Nanobody substitutions against the UPF0102 protein BH708_18805

This site on BH708_18805, a UPF0102 protein from Actinomycetota, poses a problem of mixed chemistry. A helix displays nonpolar side chains beside a glutamate and a histidine, and a neighboring strand exposes backbone groups. A binder has to cover the nonpolar surface while replacing the hydrogen bonds that the polar groups would otherwise make to water.

Target sequence: MTTAELGRAGEDLAAEHLVACGWQIIERNLQLSQGELDIVALAHTTLVFVEVKTRRTFVTGVPQAAVTTAKLRRLRRLAGEYLMERSTPHRDVRVDVIGVHAHLDGTFSLEHLEAV

Starting nanobody: EVQLVESGGGVVQPGGSLRLSCAASGFTLSSYSMYWYRQAAGIERELIASIYRPGVIIYVDSVKGRFTISRDNSENTMYLQMNSLRAEDTGLYYCAKFDPAGVADPNYSLDYAYWGQGTLVTVSS

Computed backbone of the complex, before any changes:
Amino acid sequence: MTTAELGRAGEDLAAEHLVACGWQIIERNLQLSQGELDIVALAHTTLVFVEVKTRRTFVTGVPQAAVTTAKLRRLRRLAGEYLMERSTPHRDVRVDVIGVHAHLDGTFSLEHLEAV
Amino acid sequence: EVQLVESGGGVVQPGGSLRLSCAASGFTLSSYSMYWYRQAAGIERELIASIYRPGVIIYVDSVKGRFTISRDNSENTMYLQMNSLRAEDTGLYYCAKFDPAGVADPNYSLDYAYWGQGTLVTVSS
Repeated sequence: MTTAELGRAGEDLAAEHLVACGWQIIERNLQLSQGELDIVALAHTTLVFVEVKTRRTFVTGVPQAAVTTAKLRRLRRLAGEYLMERSTPHRDVRVDVIGVHAHLDGTFSLEHLEAV
Repeated sequence: EVQLVESGGGVVQPGGSLRLSCAASGFTLSSYSMYWYRQAAGIERELIASIYRPGVIIYVDSVKGRFTISRDNSENTMYLQMNSLRAEDTGLYYCAKFDPAGVADPNYSLDYAYWGQGTLVTVSS
């Protein structure tokens, strides 16, 4: 499985999981002037910008992907650009990260970090 | 016609066990992501366990280590083995299937779900 195929599989799993949690997917892979938003979703009245990080792991549970201050700042800029260009109804905004870990045996695990 | 029928609910004391069944018809269960939800009185349904792709099983924290989701492809049935039951596990239990076409829709939501009628689990001393 290529890196691109792995990333797509992780994003699909994340989207399926979010909908199962009662969220509505608004956008996927939205290209903006300053970069790309992986998932924009509505959790009740909260508009959530979700970054999906997919990586390979070797054997056991690996800590979920760390979110650097620089990456978080970029996600917030992209969220700001979305809000200037779109009128999706909401009461709050939030940034979340979903870590998807592809294991050597072909299985996946998923962790959801809210309000990063 | 897609149908899901839950069974196996009942009354059990704290610490007890139950096994729920979700019999599917109108589709091949092993080809789709499948879910268990529960609904306590006056509360929205909450996702408790998912079986997505081969080897991808997710539990919410409150049931991890106590509940086990599985499927039997020859019976077209999904199961939820519930051990170490507690009073807070009381509720109506549903299985669900989502329409796979919904994953491609940018407005994908629970509106794409097929539900059973539910099976009641009561945990009381």

All structures and binding effects here are computed estimates, and none has been tested by experiment. Residues are numbered sequentially along each chain, not by an antibody scheme.

At the start, the binder's Ser33 and Arg53 engage target Glu16, while its Tyr35, Tyr37, Leu47 and Phe98 gather around target Ala20. CDR3 reaches the strand at target Gln24 and Ile25. Each mutant is made from the template, the best design so far.

Mutant 1. Tyrosine in place of Phe98, in CDR3, weakens predicted binding. The phenylalanine lies against Val19 and Ala20 of the target helix, whereas the mutant cannot be placed reliably. The added hydroxyl may be costly to bury against these nonpolar residues. Phe98 stays.

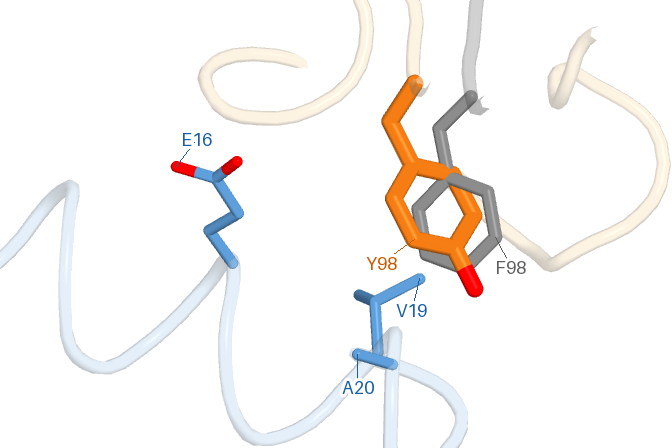
Tyrosine in place of Phe98 near target Glu16, Val19 and Ala20, with the old side chain gray, the new one orange and target residues blue. The close-ups each come from a single predicted structure, whose polar contacts are dashed; the text follows the consensus of the predictions, so the two can differ.

Mutant 2. With phenylalanine in place of Tyr35 in CDR1 and proline in place of Tyr52 in CDR2, predicted binding is much weaker. In the template, Tyr35 touches target Ala20, and Tyr52 spans target Leu13, Glu16 and His17, hydrogen bonding to the histidine. The mutant has no dependable bound arrangement. Proline can supply neither the aromatic surface nor the hydrogen bond, although the two substitutions cannot be judged separately. Both are dropped.

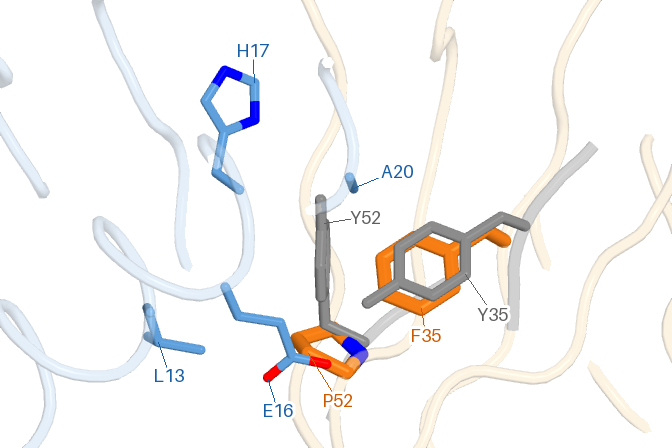
Proline in place of Tyr52 and phenylalanine in place of Tyr35, with target Leu13, Glu16, His17 and Ala20.

Mutant 3. Isoleucine in place of the binder's Leu110, in CDR3, gives weaker predicted binding. It keeps leucine's contact with target Gly22 and adds Ala20. However, binder Arg53 loses its salt bridge to target Glu16, and binder Tyr108 loses its packing and backbone hydrogen bond with target Ile25. Branching closer to the backbone may shift how the nanobody sits. Leucine is retained.

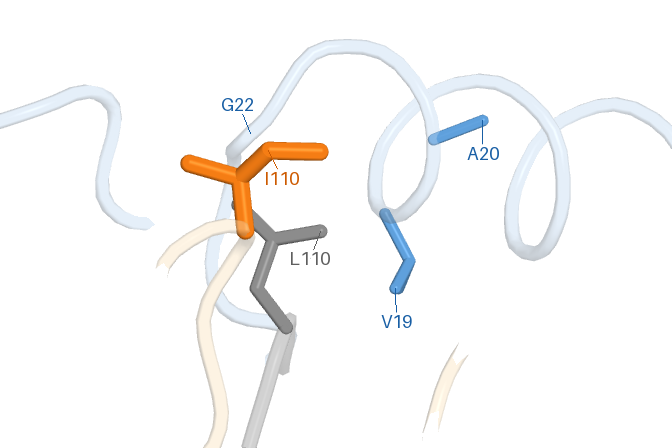
Isoleucine in place of binder Leu110, with target Val19, Ala20 and Gly22.

Mutant 4. Leucine in place of Pro54 in CDR2 and asparagine in place of Pro106 in CDR3 make predicted binding stronger. Pro54 only grazes the target, but leucine reaches target Ala9, Leu13 and Phe108, a nonpolar patch suited to an aliphatic side chain. Position 106 makes faint contact before and after. Covering the patch plausibly helps offset several lost CDR3 contacts, including the backbone bond to target Ile25, though either substitution could contribute. Both enter the template.

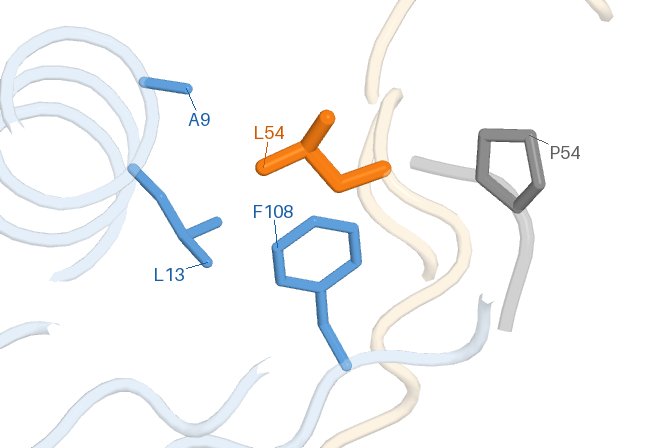
Leucine in place of Pro54, with the old binder laid onto the new pose beside target Ala9, Leu13 and Phe108.

Mutant 5. Glutamate in place of Tyr35, together with threonine in place of the binder's Ser109 in CDR3, leaves predicted binding much weaker. The tyrosine rests on target Ala20 and the serine just brushes target Val19; the mutant yields no trustworthy pose. A carboxylate near target Ala20 and the acidic Glu16 could be unfavorable, but its effect is not isolated. Neither substitution is kept.

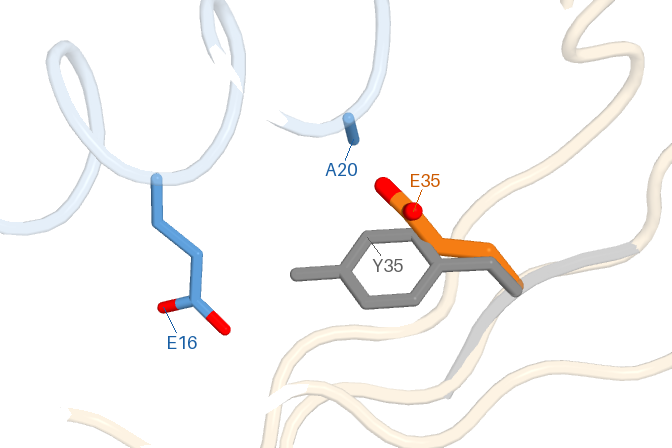
Glutamate in place of Tyr35, with the mutant laid onto the earlier design's pose beside target Glu16 and Ala20.

Mutant 6. Aspartate in place of Tyr112, in CDR3, strengthens predicted binding. Neither side chain holds a lasting contact with the target. Nearby, binder Asn107 gains a hydrogen bond to target Gln24, binder Ser109 packs against that glutamine again, and binder Tyr108 recovers its backbone bond to target Ile25. Contacts with target His17 and Cys21 are lost elsewhere. The benefit seems indirect, perhaps through a loop shape that meets the strand better. Asp112 is carried forward.

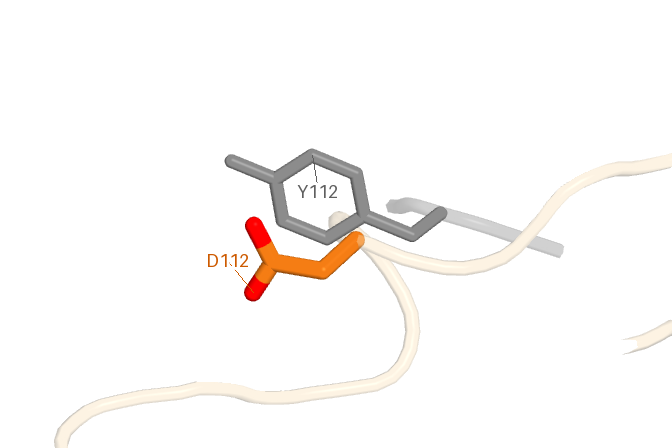
Aspartate in place of Tyr112, with no target residue close enough to be drawn.

Mutant 7. With tyrosine in place of both Asn107 and Leu110 in the binder's CDR3, predicted binding is weaker. Position 107 gives up its hydrogen bond to target Gln24, and position 110 keeps target Gly22 but loses Val19. Binder Asn106 also loses the contacts it has by now formed with target Glu27 and the Arg28 backbone. Two bulky rings may fit this stretch of loop poorly. The template is unchanged.

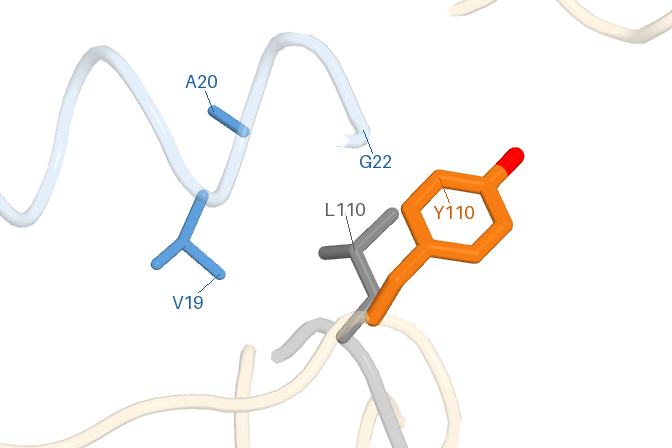
Tyrosine in place of binder Leu110, with target Val19, Ala20 and Gly22.

Mutant 8. Phenylalanine in place of Val56 in CDR2 and valine in place of Leu110 in CDR3 weaken predicted binding. The new ring extends the contact at position 56 from target Phe108 to target Leu13 and Leu110. The shorter valine, however, hardly reaches target Val19 and Gly22, and binder Tyr52, Leu54 and Asn106 each lose a contact. Lost reach in CDR3 or crowding in CDR2 could be responsible. The pair is discarded.

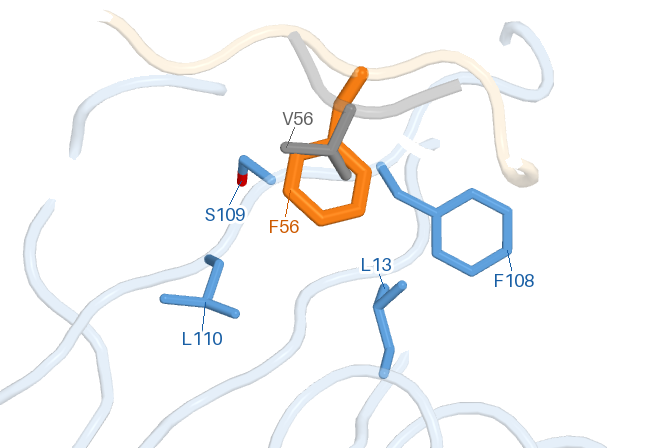
Phenylalanine in place of Val56, with target Leu13, Phe108, Ser109 and Leu110.

Mutant 9. Methionine in place of Val56 and serine in place of the binder's Tyr108 leave predicted binding about the same. Methionine adds contacts with target Leu13, Ser109 and Leu110. Serine loses the ring's packing against target Val19 but preserves the bond to target Ile25, which needs only backbone atoms. Gains and losses here and elsewhere may cancel, and the template stands.

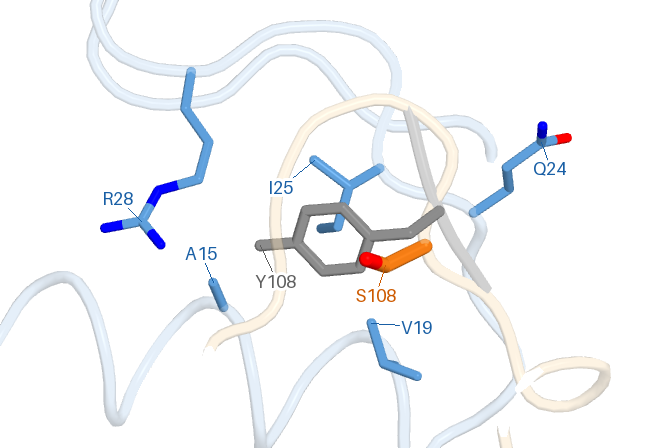
Serine in place of binder Tyr108, with target Ala15, Val19, Gln24, Ile25 and Arg28.

Mutant 10. Glycine in place of Leu54 makes predicted binding much weaker. Packing against target Ala9, Leu13 and Phe108 gives way to glancing contact, and binder Asn106 loses its hydrogen bond to the backbone of target Arg28. This single substitution suggests that filling the nonpolar patch matters, although glycine may also loosen CDR2. Leu54 remains.

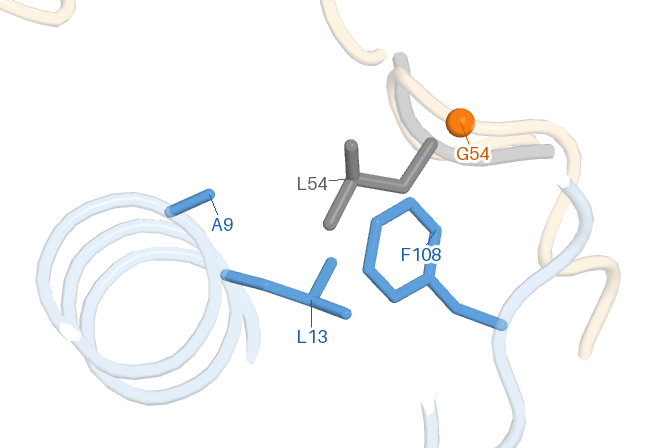
Glycine in place of Leu54, with target Ala9, Leu13 and Phe108.

Mutant 11. With leucine in place of Val56, predicted binding is essentially unchanged. The larger side chain touches target Leu13, Ser109 and Leu110 as well as Phe108, but binder Leu54 loses target Leu13. The two leucines may compete for the same surface, so the added contacts bring no evident benefit. The template keeps valine.

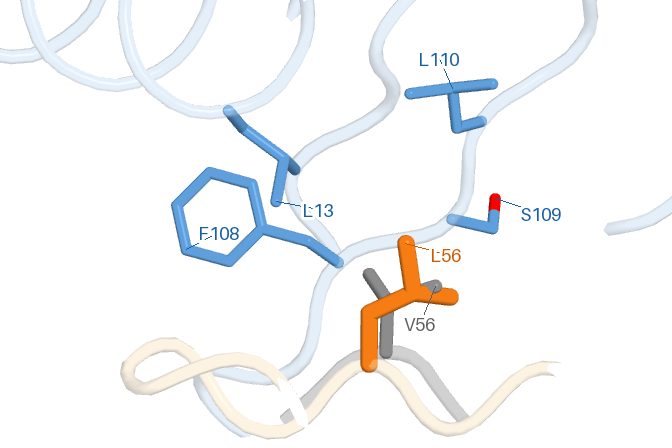
Leucine in place of Val56, with target Leu13, Phe108, Ser109 and Leu110.

Mutant 12. Glycine in place of Asn107 makes little difference to predicted binding. Asparagine hydrogen bonds to target Gln24; glycine does so through its backbone and also pairs with the backbone of target Ile25. The main chain appears able to stand in for this side chain. Asn107 is kept.

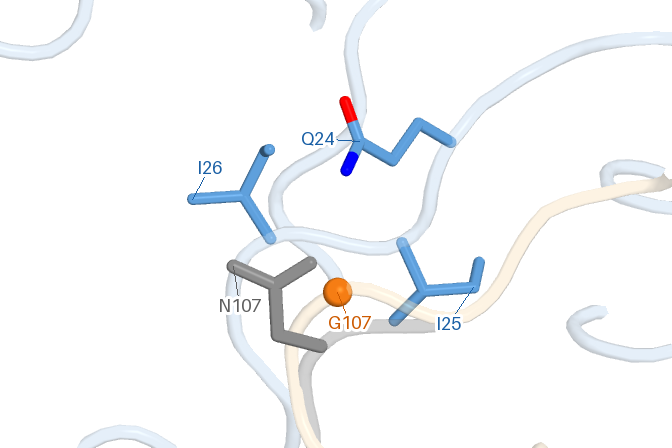
Glycine in place of Asn107, with target Gln24, Ile25 and Ile26.

Mutant 13. Methionine in place of Leu54 results in weaker predicted binding. Both residues contact target Ala9, Leu13 and Phe108, so the contacts do not explain the difference. Branched leucine may fit more snugly, or flexible methionine may cost more to hold still. Leucine stays.

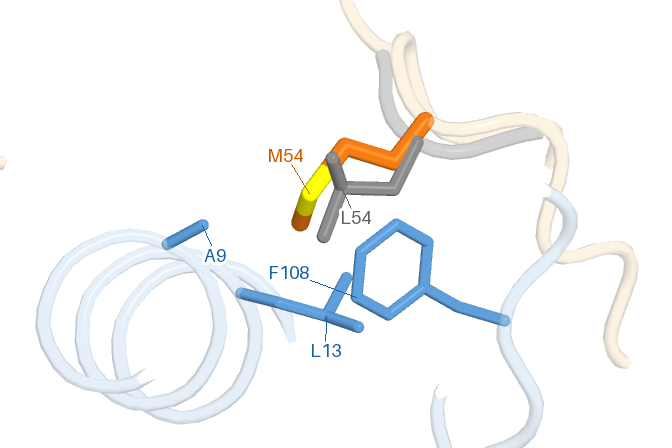
Methionine in place of Leu54, with target Ala9, Leu13 and Phe108.

Mutant 14. With phenylalanine in place of Ala113, in CDR3, predicted binding is stronger. Alanine has no persistent target contact, whereas the ring settles on target Val19 and Ala20. Binder Ile58 regains target His17, and binder Leu110 picks up target Ala20. Better burial of the helix probably outweighs the contacts lost between binder Phe98 and target Ala20, and between binder Asn106 and target Glu27 and the Arg28 backbone. Phe113 joins the template.

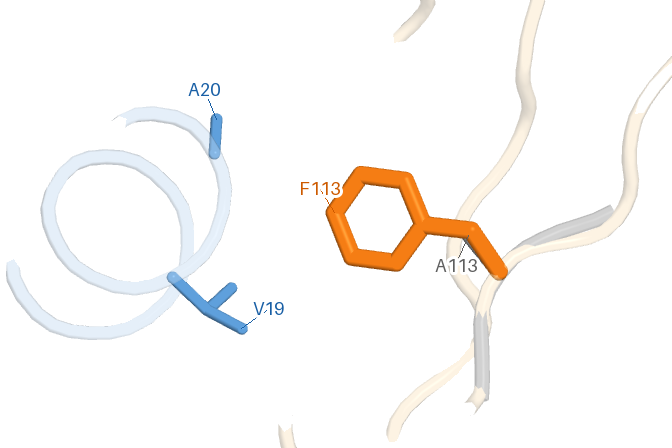
Phenylalanine in place of Ala113, with target Val19 and Ala20.

Mutant 15. Lysine in place of Asn107 and leucine in place of the binder's Tyr108 hold predicted binding roughly level. Lysine loses the hydrogen bond to target Gln24. Leucine lacks tyrosine's hydrogen bonds to target Gln24 and Arg28, but keeps the packing against target Val19 and Ile25 and the backbone pairing with Ile25. What is preserved may matter more than what is lost. Neither substitution is adopted.

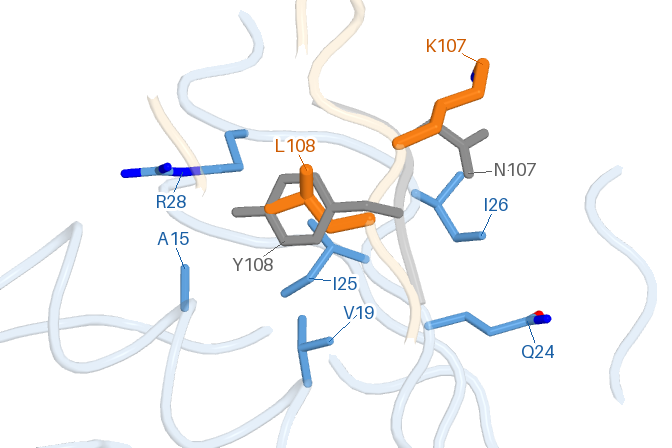
Leucine in place of Tyr108 and lysine in place of Asn107, with target Val19, Gln24, Ile25, Ile26 and Arg28.

Mutant 16. Serine in place of Ala104, in CDR3, has no clear effect on predicted binding. Neither residue consistently touches the target, so the small added hydroxyl presumably has little to gain or disturb. Alanine is retained.

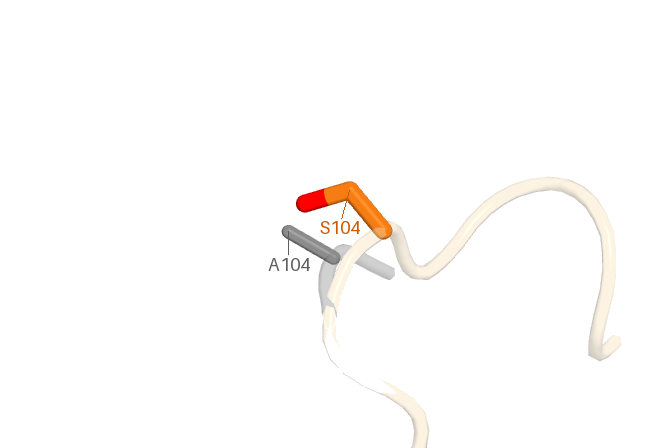
Serine in place of Ala104, with no target residue near enough to be shown.

Mutant 17. Arginine in place of Pro100, in CDR3, gives much weaker predicted binding. Proline only skims target Glu16, and arginine forms no stable contact despite its complementary charge. Farther along the loop, Asn106 loses its packing against target Arg28, and Tyr108 loses hydrogen bonds to target Gln24 and Arg28. Proline's restricted backbone may organize CDR3, and it stays in the template.

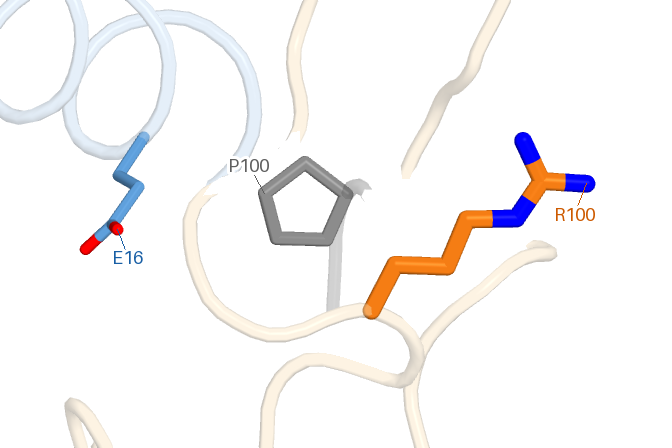
Arginine in place of Pro100, with target Glu16.

Mutant 18. Proline in place of Asn106, a return to the starting residue, weakens predicted binding. Asparagine lies against target Arg28, while proline scarcely meets target Ile25. Binder Asn107 and Tyr108 both lose hydrogen bonds to target Gln24, and new contacts elsewhere, including a bond from binder Tyr35 to target Glu16, evidently do not compensate. Asn106 therefore contributes in its own right in this template, perhaps by letting the loop follow the strand, and is kept.

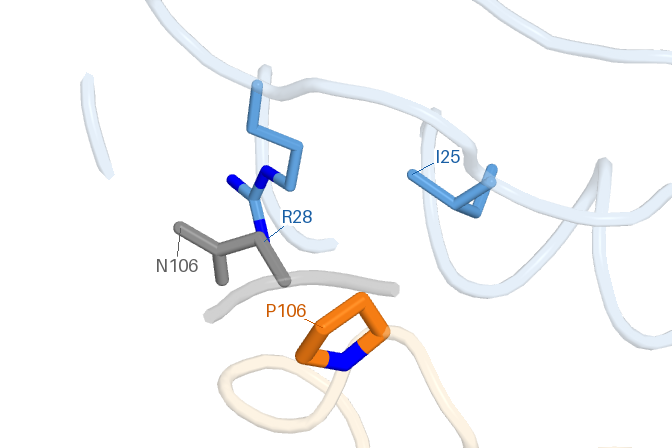
Proline in place of Asn106, with target Ile25 and Arg28.

The best design overall is mutant 14, which carries leucine in place of Pro54, asparagine in place of Pro106, aspartate in place of Tyr112 and phenylalanine in place of Ala113. Its predicted binding is much stronger than that of the starting nanobody, and its interface is modeled with confidence.

Final nanobody: EVQLVESGGGVVQPGGSLRLSCAASGFTLSSYSMYWYRQAAGIERELIASIYRLGVIIYVDSVKGRFTISRDNSENTMYLQMNSLRAEDTGLYYCAKFDPAGVADNNYSLDDFYWGQGTLVTVSS

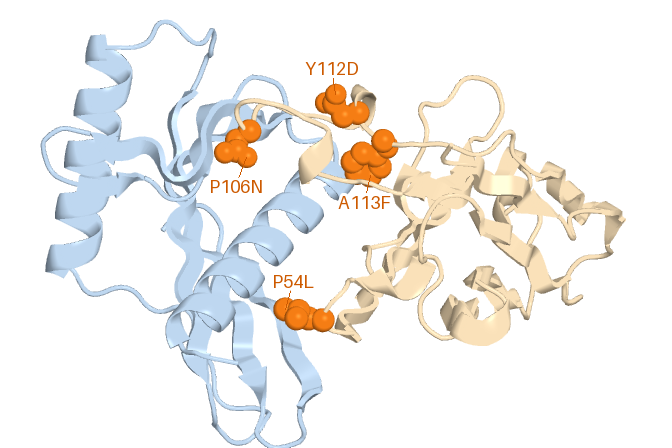
The whole final complex, with the target pale blue, the binder pale orange and the side chains that differ from the start as orange spheres.

The predictions favor a binder that covers two nonpolar patches. Leucine at binder position 54 suits target Ala9, Leu13 and Phe108, while binder Tyr35, Leu47, Phe98, Leu110 and Phe113 surround target Val19 and Ala20. Between the patches, binder Ser33 and Arg53 supply polar partners for target Glu16, and binder Tyr52 does so for target His17. Along the target strand, backbone pairing with Ile25 appears more important than the exact side chains at binder positions 107 and 108. Binder Pro100, Asn106 and Asp112 are favored too, probably for the shape they give CDR3.

The predictions argue against glycine or methionine at binder position 54, tyrosine at 98, arginine at 100, proline at 106 and isoleucine at 110. Other replacements of binder Leu110, and those of Tyr35 and Tyr52, also look unfavorable, though they are tested only in pairs. Extra bulk at position 56 adds contacts without making predicted binding stronger.